# Reading a minibinder's interface with a probable molybdenum cofactor guanylyltransferase

The target is a probable molybdenum cofactor guanylyltransferase from Verrucomicrobiota, possibly a single domain of it.

Target sequence: MNIGAVILAGGRSKRMGRDKAWVEIAGEPLIAHSLRTVRDAGITEIYVSGRAGTDYSSLHCPVLLDRETCSGPLAGIDRGLEMAQAQLVFILAVDLPQMTTEFIRSLVGRCDSLTGVIPKVRGQLEPLAAIYTKRCHYLARECLLRGRLAARDFAEACLHEHAVRIFSVPEKYSPCFENWNTPSDVTNPGN

Starting binder sequence: MLERVLARFSPAQRRAYERVAEEWGEDHVLEAASRVEDGDEQAGAIFRTLLRRVDRFAAEEEQ

Predicted starting complex, target first:
Amino acid sequence: MNIGAVILAGGRSKRMGRDKAWVEIAGEPLIAHSLRTVRDAGITEIYVSGRAGTDYSSLHCPVLLDRETCSGPLAGIDRGLEMAQAQLVFILAVDLPQMTTEFIRSLVGRCDSLTGVIPKVRGQLEPLAAIYTKRCHYLARECLLRGRLAARDFAEACLHEHAVRIFSVPEKYSPCFENWNTPSDVTNPGN
Amino acid sequence: MLERVLARFSPAQRRAYERVAEEWGEDHVLEAASRVEDGDEQAGAIFRTLLRRVDRFAAEEEQ
Repeated sequence: MNIGAVILAGGRSKRMGRDKAWVEIAGEPLIAHSLRTVRDAGITEIYVSGRAGTDYSSLHCPVLLDRETCSGPLAGIDRGLEMAQAQLVFILAVDLPQMTTEFIRSLVGRCDSLTGVIPKVRGQLEPLAAIYTKRCHYLARECLLRGRLAARDFAEACLHEHAVRIFSVPEKYSPCFENWNTPSDVTNPGN
Repeated sequence: MLERVLARFSPAQRRAYERVAEEWGEDHVLEAASRVEDGDEQAGAIFRTLLRRVDRFAAEEEQ
């Protein structure tokens, strides 16, 4: 089954005053960690949804920029679904540093050629750690054109159109969805 | 099965189908149709969403 990935790296941390993707945990930038985790899962077609003016060259990975009038995670999803050659696309936000290669492989195994998967953790959809089909692109486009920018609204549209199914995540995997949310989770924030 | 469905389309529905097939990717539509013929219930749900979208585009064109 052919699968690509997009790492959503465009967010800022107000607490840190920095581009969130370059904040380090255990000496490794969040974006580099996410990229390695995705590569280790066997995914070779990978894009970074990044920020204009940031140097991503050290990652050796194609970079996608949002359309001029769009912003936020859905804008990155839109560009990634447009550019990917694979029929399935894994979306991963950089602020999920506990995501594992094992869990990514589990998600891939729950997809088929027509249907992606959205994790549901303790009753909450996780649209920024999910696999979408290429046809979800038109749904992202419609959401953006109507000003519906929330990733959850996009995910619900995909569910309604049977483009994805829900995976209720077993408790043993719930730590994968702990996001970066405190300075104590970061070992070297003062770059 | 896809041929029988297409044969019943009005001209507006046929143009709408071409638009939807471009959006979804023709390979995706063909795969869905093939799996419906094999009795796949999920592909059936997917194909019904395709038909609903075709009808919506056809109705928009006829205004």

The site includes target residues in loops (D112, S113, L114, T115, H162), helices (R135, Y138, E142, H160, E161) and strands (T133, R165). The binder has 63 residues, so any higher number belongs to the target, and every mutation is in the binder.

At the start, the binder's helix 2 rests against R135 and Y138, helix 3 lies over L114, and helix 4 reaches from T115 and R165 past H162 to E142. Every structure and binding effect described here is a computed prediction, not a measurement. Each mutant is built on and compared with the reference, meaning the best design so far.

## The salt bridges and the H160–H162 patch

Binder R35, in helix 3, forms a salt bridge with D112 and lies against L114. R53, in helix 4, pairs with E142 and touches Y138. Do R35K and R53E together favor or disfavor binding?

Result: They are predicted to disfavor it strongly, and the starting design remains the reference. The mutant has no reliably modelled position on the target. Turning a salt bridge into a meeting of two acids is a plausible cause, but R53E cannot be separated from R35K here.

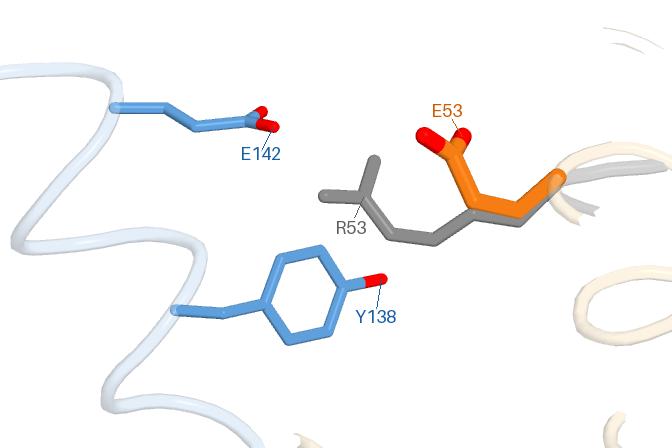
R53E near target Y138 and E142, with the mutant laid onto the earlier design's pose, the old side chain gray, the new one orange and target residues blue. In every panel, a dashed line is a polar contact in that particular model; the text goes by what most predictions agree on, which may be fewer bonds.

Binder T49, in helix 4, sits against E161 and H162. Does T49K undermine what the reference already does well?

Result: No, it is predicted to build on it, and K49 joins the reference. The lysine keeps those contacts and adds a hydrogen bond to H160. Its length probably provides the reach, while its positive charge may suit the neighboring E161.

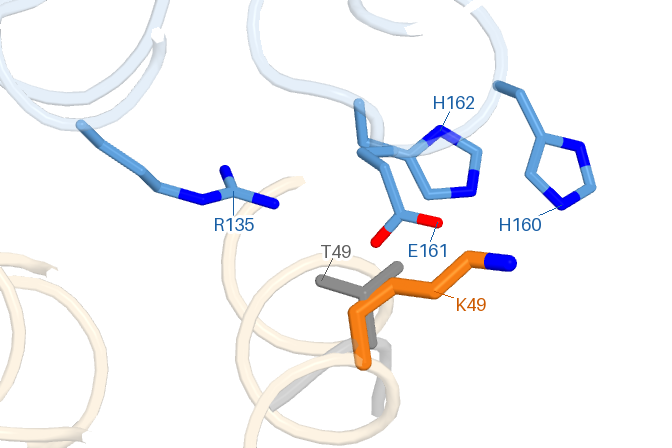
T49K beside target R135, H160, E161 and H162.

## Around L114 and Y138

Binder H28, in helix 3, packs against L114 and R135. Does H28S weaken binding?

Result: Yes, in the prediction it does, so H28 stays. Serine only grazes Q87 and L114 and loses the contact with R135. It is probably too small to cover the surface that the ring covers.

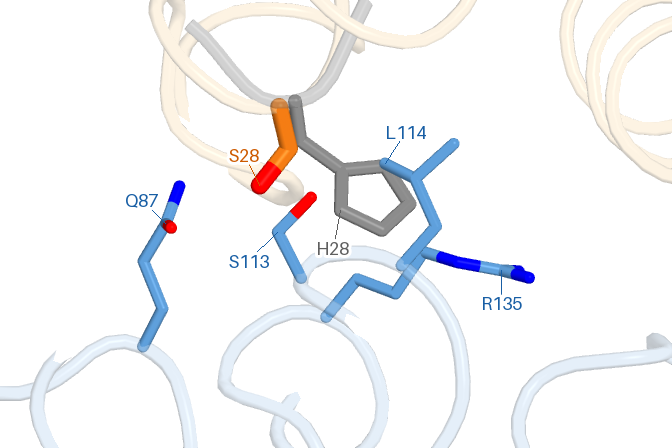
H28S with target Q87, S113, L114 and R135.

Binder A43, in helix 4, makes only glancing contact with L114. Should the A43R mutant be considered a downgrade?

Result: Yes, a large predicted downgrade, and it is set aside. No dependable bound arrangement emerges, so there are no new contacts to interpret. A long, charged side chain may disturb the way neighboring residues fit around the L114 loop.

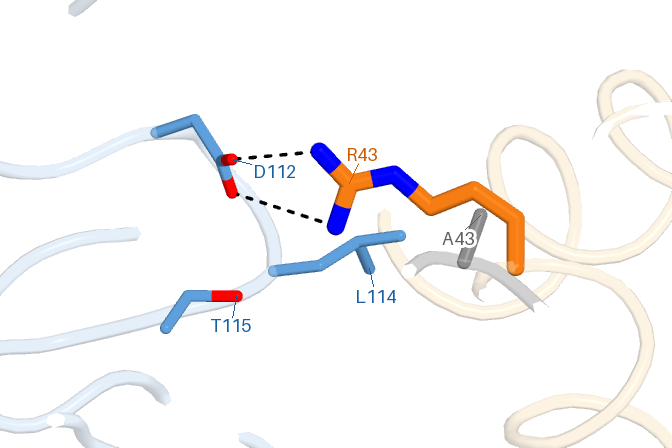
A43R near target D112, L114 and T115.

Binder E23, in helix 2, rests on Y138. Is E23A favorable or unfavorable for binding?

Result: It is computed to be highly unfavorable, and E23 is kept. This mutant cannot be placed on the target with confidence. Alanine removes both the charge and most of the side chain that meets the tyrosine, and either loss could matter.

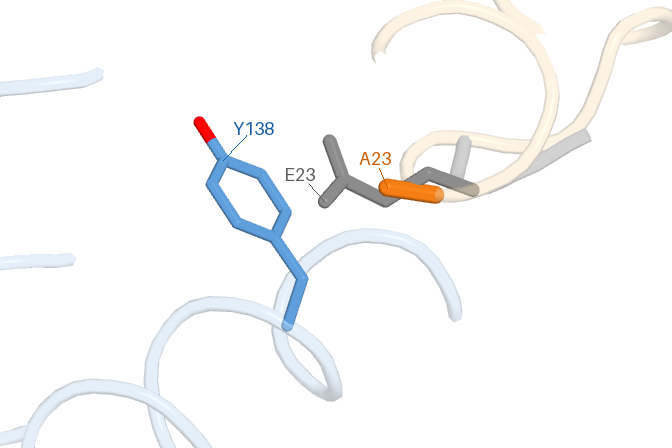
E23A next to target Y138.

## Along binder helices 3 and 4

Binder R52, in helix 4, has no lasting contact with the target. Does R52E undercut the reference?

Result: No, it improves the predicted binding, and E52 is carried forward. The glutamate makes no stable contact either, and binder E23 now lies near the like-charged E142, so the contacts do not explain the gain. One possibility is that swapping a positive charge for a negative one steadies a helix that also carries K49 and R53.

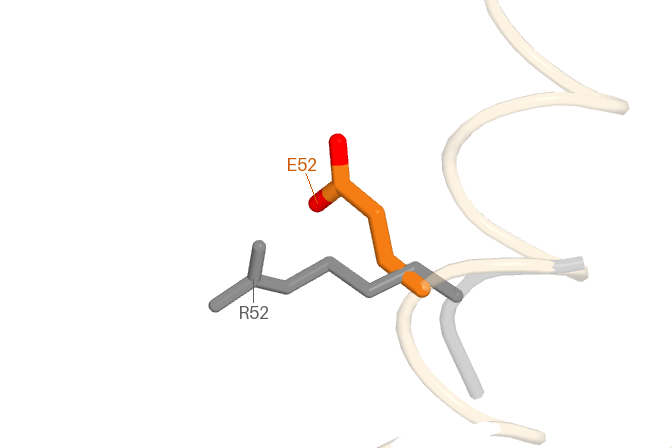
R52E, with no target residue close enough to be drawn.

Binder H28 lies against L114 and R135, and A45, in helix 4, touches H162. Do H28Y and A45K together weaken binding?

Result: No, they are predicted to strengthen it greatly, and both enter the reference. Y28 packs against L114, T133 and R135, and hydrogen bonds to R135 and the backbone of L114. K45 stays against H162. Binder Q42 gains a hydrogen bond to the H162 backbone, and I46 now touches H162 as well.

Tyrosine's broad ring and hydroxyl seem well suited to a patch that offers both nonpolar surface and polar partners. Neither mutation is tested alone, however, so the credit belongs to the pair.

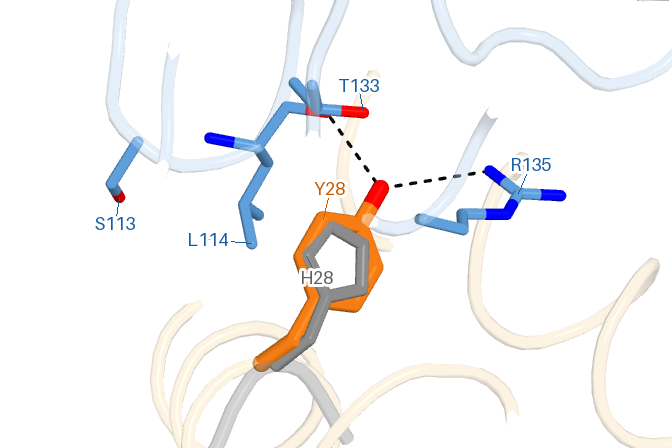
H28Y among target S113, L114, T133 and R135.

## Facing Y138

Binder E23 still lies against Y138. Is the charge reversal E23K a step down from the reference?

Result: Yes, the predicted drop is steep, and the mutant is discarded. K23 still touches Y138, but its binder neighbor W24 no longer does. The nearby E142 might seem to invite a positive charge, yet the lysine forms no salt bridge with it. Disturbing W24 may contribute to the loss.

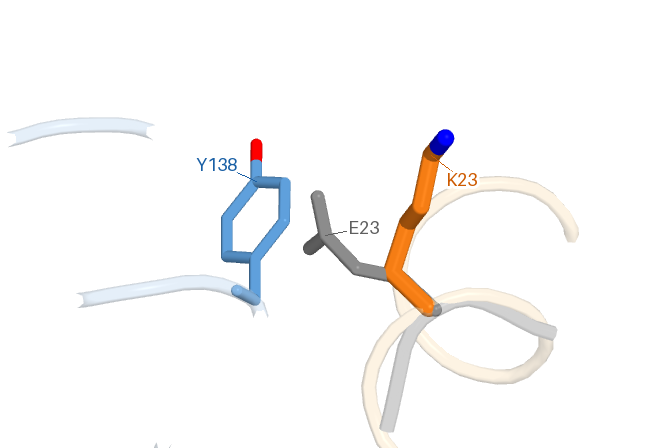
E23K beside target Y138.

E23L offers the same target tyrosine a nonpolar partner in place of glutamate. Does it help or hinder binding?

Result: It is expected to hinder binding, and E23 remains. L23 packs on Y138 and binder R53 gains a salt bridge with E161, so the contacts give no clear reason for the decline. With alanine, lysine and leucine all faring worse, glutamate's negative charge or particular shape probably matters beyond simply touching the ring.

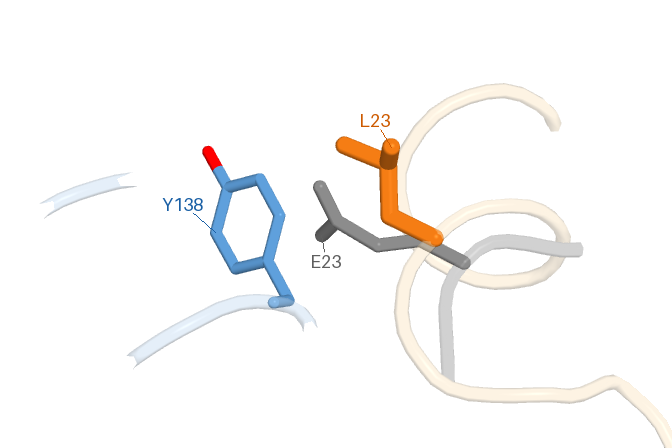
E23L against target Y138.

## The H160 patch and the D112 loop

Binder K49 hydrogen bonds to H160 and lies along E161 and H162. Does K49Q undermine that arrangement?

Result: Yes, predicted binding suffers badly, so K49 is retained. Glutamine keeps the packing but loses the bond to H160, leaving the same contacts that threonine makes in the starting design. Lysine's reach and charged tip probably supply what these shorter, neutral residues lack.

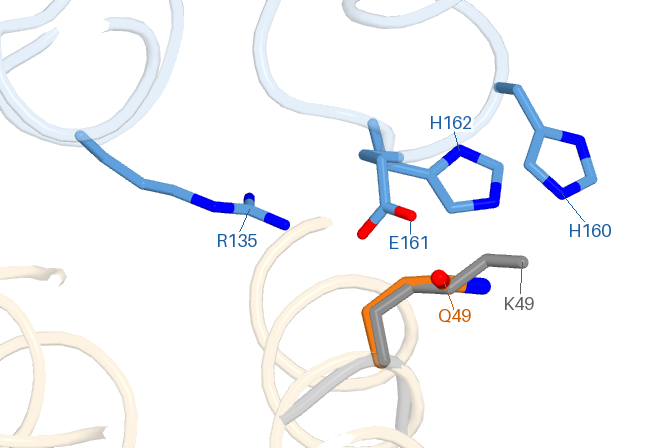
K49Q near target R135, H160, E161 and H162.

In helix 3, binder A32 and R35 both touch L114, and R35 also forms a salt bridge with D112 and a hydrogen bond to S113. Do A32L and R35A together weaken binding?

Result: Yes, modelled binding is weaker, and neither is adopted. L32 still meets L114, but A35 only brushes it and has lost the arginine's polar contacts. Binder E31 picks up a hydrogen bond to S113, while Y28 loses its bond to R135 and I46 no longer packs on L114. The missing salt bridge could be responsible, as could crowding by the leucine.

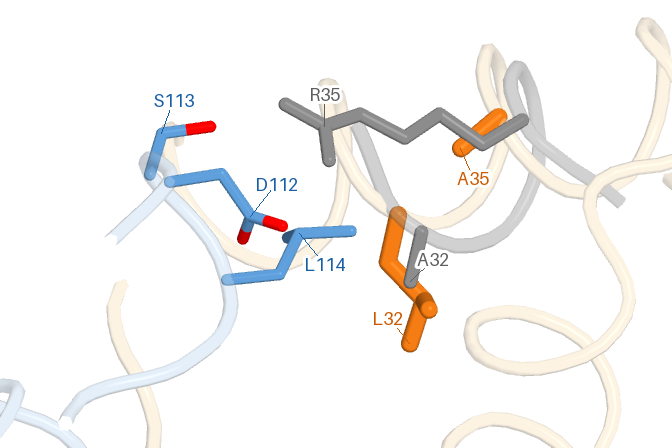
R35A and A32L beside target D112, S113 and L114.

Binder E23 rests on Y138, while A43 just skims L114. Should the mutant combining E23Q and A43R count as a downgrade?

Result: Yes, a severe one by prediction, and the reference is unchanged. Q23 stays on Y138, but binder W24 loses that contact. R43 touches L114 and forms a salt bridge with D112, and E31 bonds to S113. Meanwhile R35 loses its own bridge to D112, and A32 comes away from L114.

The new arginine appears to displace an existing partner, so its salt bridge is only an exchange. That fits the poor showing of A43R alone, though E23Q may also contribute.

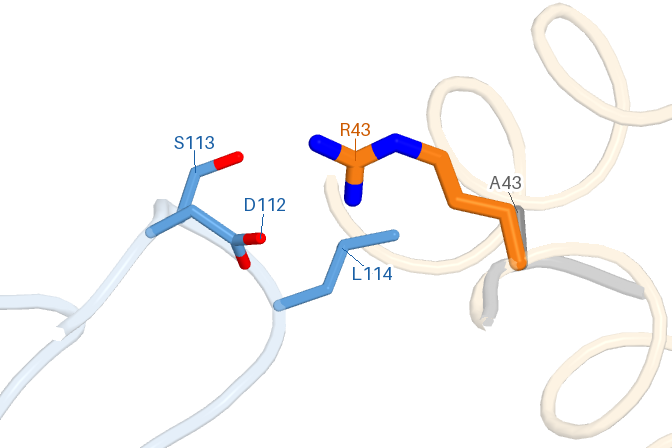
A43R with target D112, S113 and L114.

Binder E23 meets Y138, and K49 contacts H160, E161 and H162. Do E23L and K49N together favor or disfavor binding?

Result: The prediction strongly disfavors them, and both are dropped. L23 remains on Y138. N49 touches E161 and hydrogen bonds to R135, but gives up H160 and H162. Binder R53 gains a hydrogen bond to Y138 and a salt bridge with E161. E23L is already unfavorable alone, and asparagine, probably too short to reach H160, may add to the cost.

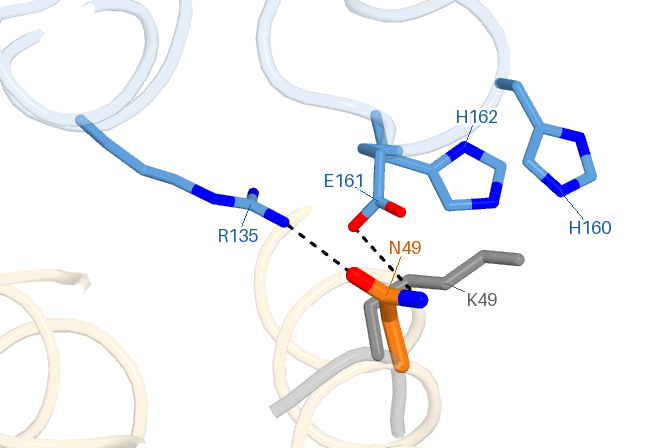
K49N among target R135, H160, E161 and H162.

Binder I46, in helix 4, touches both L114 and H162, and K49 supplies the hydrogen bond to H160. Do I46F and K49R together undermine the reference?

Result: Yes, the computed setback is large, so I46 and K49 stay. F46 keeps L114 but trades H162 for R135. R49 packs along E161 and H162 and hydrogen bonds to the H160 backbone. Binder E31 bonds to S113, while Y28 loses its bond to R135. The phenylalanine may crowd Y28, or arginine may fit less well than lysine, and this mutant cannot distinguish the two.

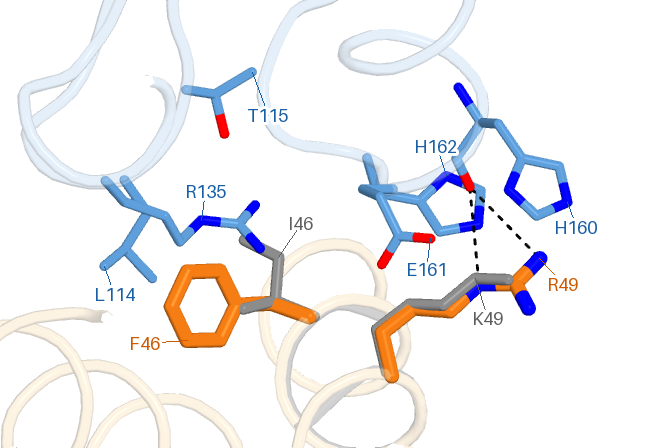
K49R and I46F with target L114, T115, R135, H160, E161 and H162.

## Against R135 and Y138

Binder W24, in helix 2, packs against both R135 and Y138. Does W24F weaken binding?

Result: Yes, it is predicted to weaken it sharply, and W24 is kept. F24 loses that packing and instead has a hydrogen bond to R135 involving the backbone. Binder E31 gains a bond to S113 and R53 a salt bridge with E161, evidently without compensating. Tryptophan's larger ring system is probably needed to span the two target side chains.

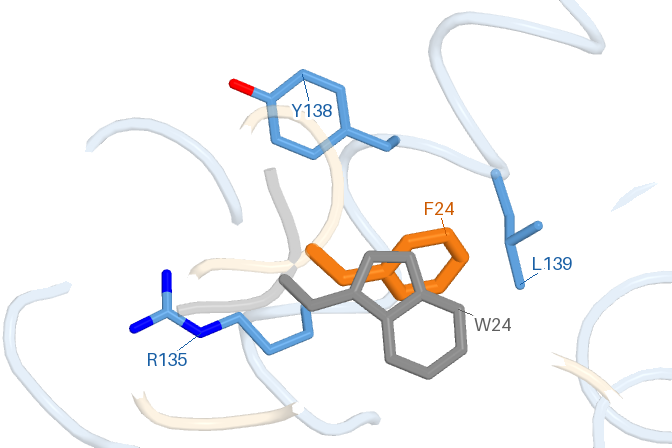
W24F near target R135, Y138 and L139.

## The complete interface

The best design overall carries H28Y, A45K, T49K and R52E. It is predicted to bind far better than the starting design, with a confidently modelled interface.

Final binder sequence: MLERVLARFSPAQRRAYERVAEEWGEDYVLEAASRVEDGDEQAGKIFRKLLERVDRFAAEEEQ

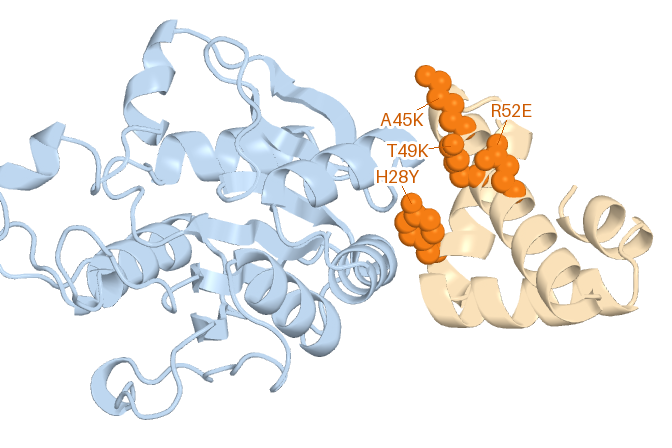
The final complex, with the target pale blue, the binder pale orange and the side chains that differ from the start shown as orange spheres.

The predictions favor large aromatic side chains around the target's R135. Binder W24 spans R135 and Y138, while Y28, introduced together with K45, links R135 to T133 and L114. Beside them, glutamate at position 23 does better than every alternative tried.

Around the target's L114, they favor keeping small alanines at binder positions 32 and 43, isoleucine at 46, and R35 as the partner for D112 and S113, although only A43 is tested alone. At the target's H160–H162 patch, lysine at 49 is preferred, with Q42, K45 and I46 gathered around H162. R53 keeps its salt bridge with E142, and glutamate is favored over arginine at 52 despite making no steady contact.

The predictions argue against shrinking the rings at 24 and 28, replacing E23, putting a shorter neutral residue at 49, or adding an arginine at 43 that may compete for D112. They also caution against judging a mutant by a new hydrogen bond or salt bridge without checking what the rest of the interface gives up.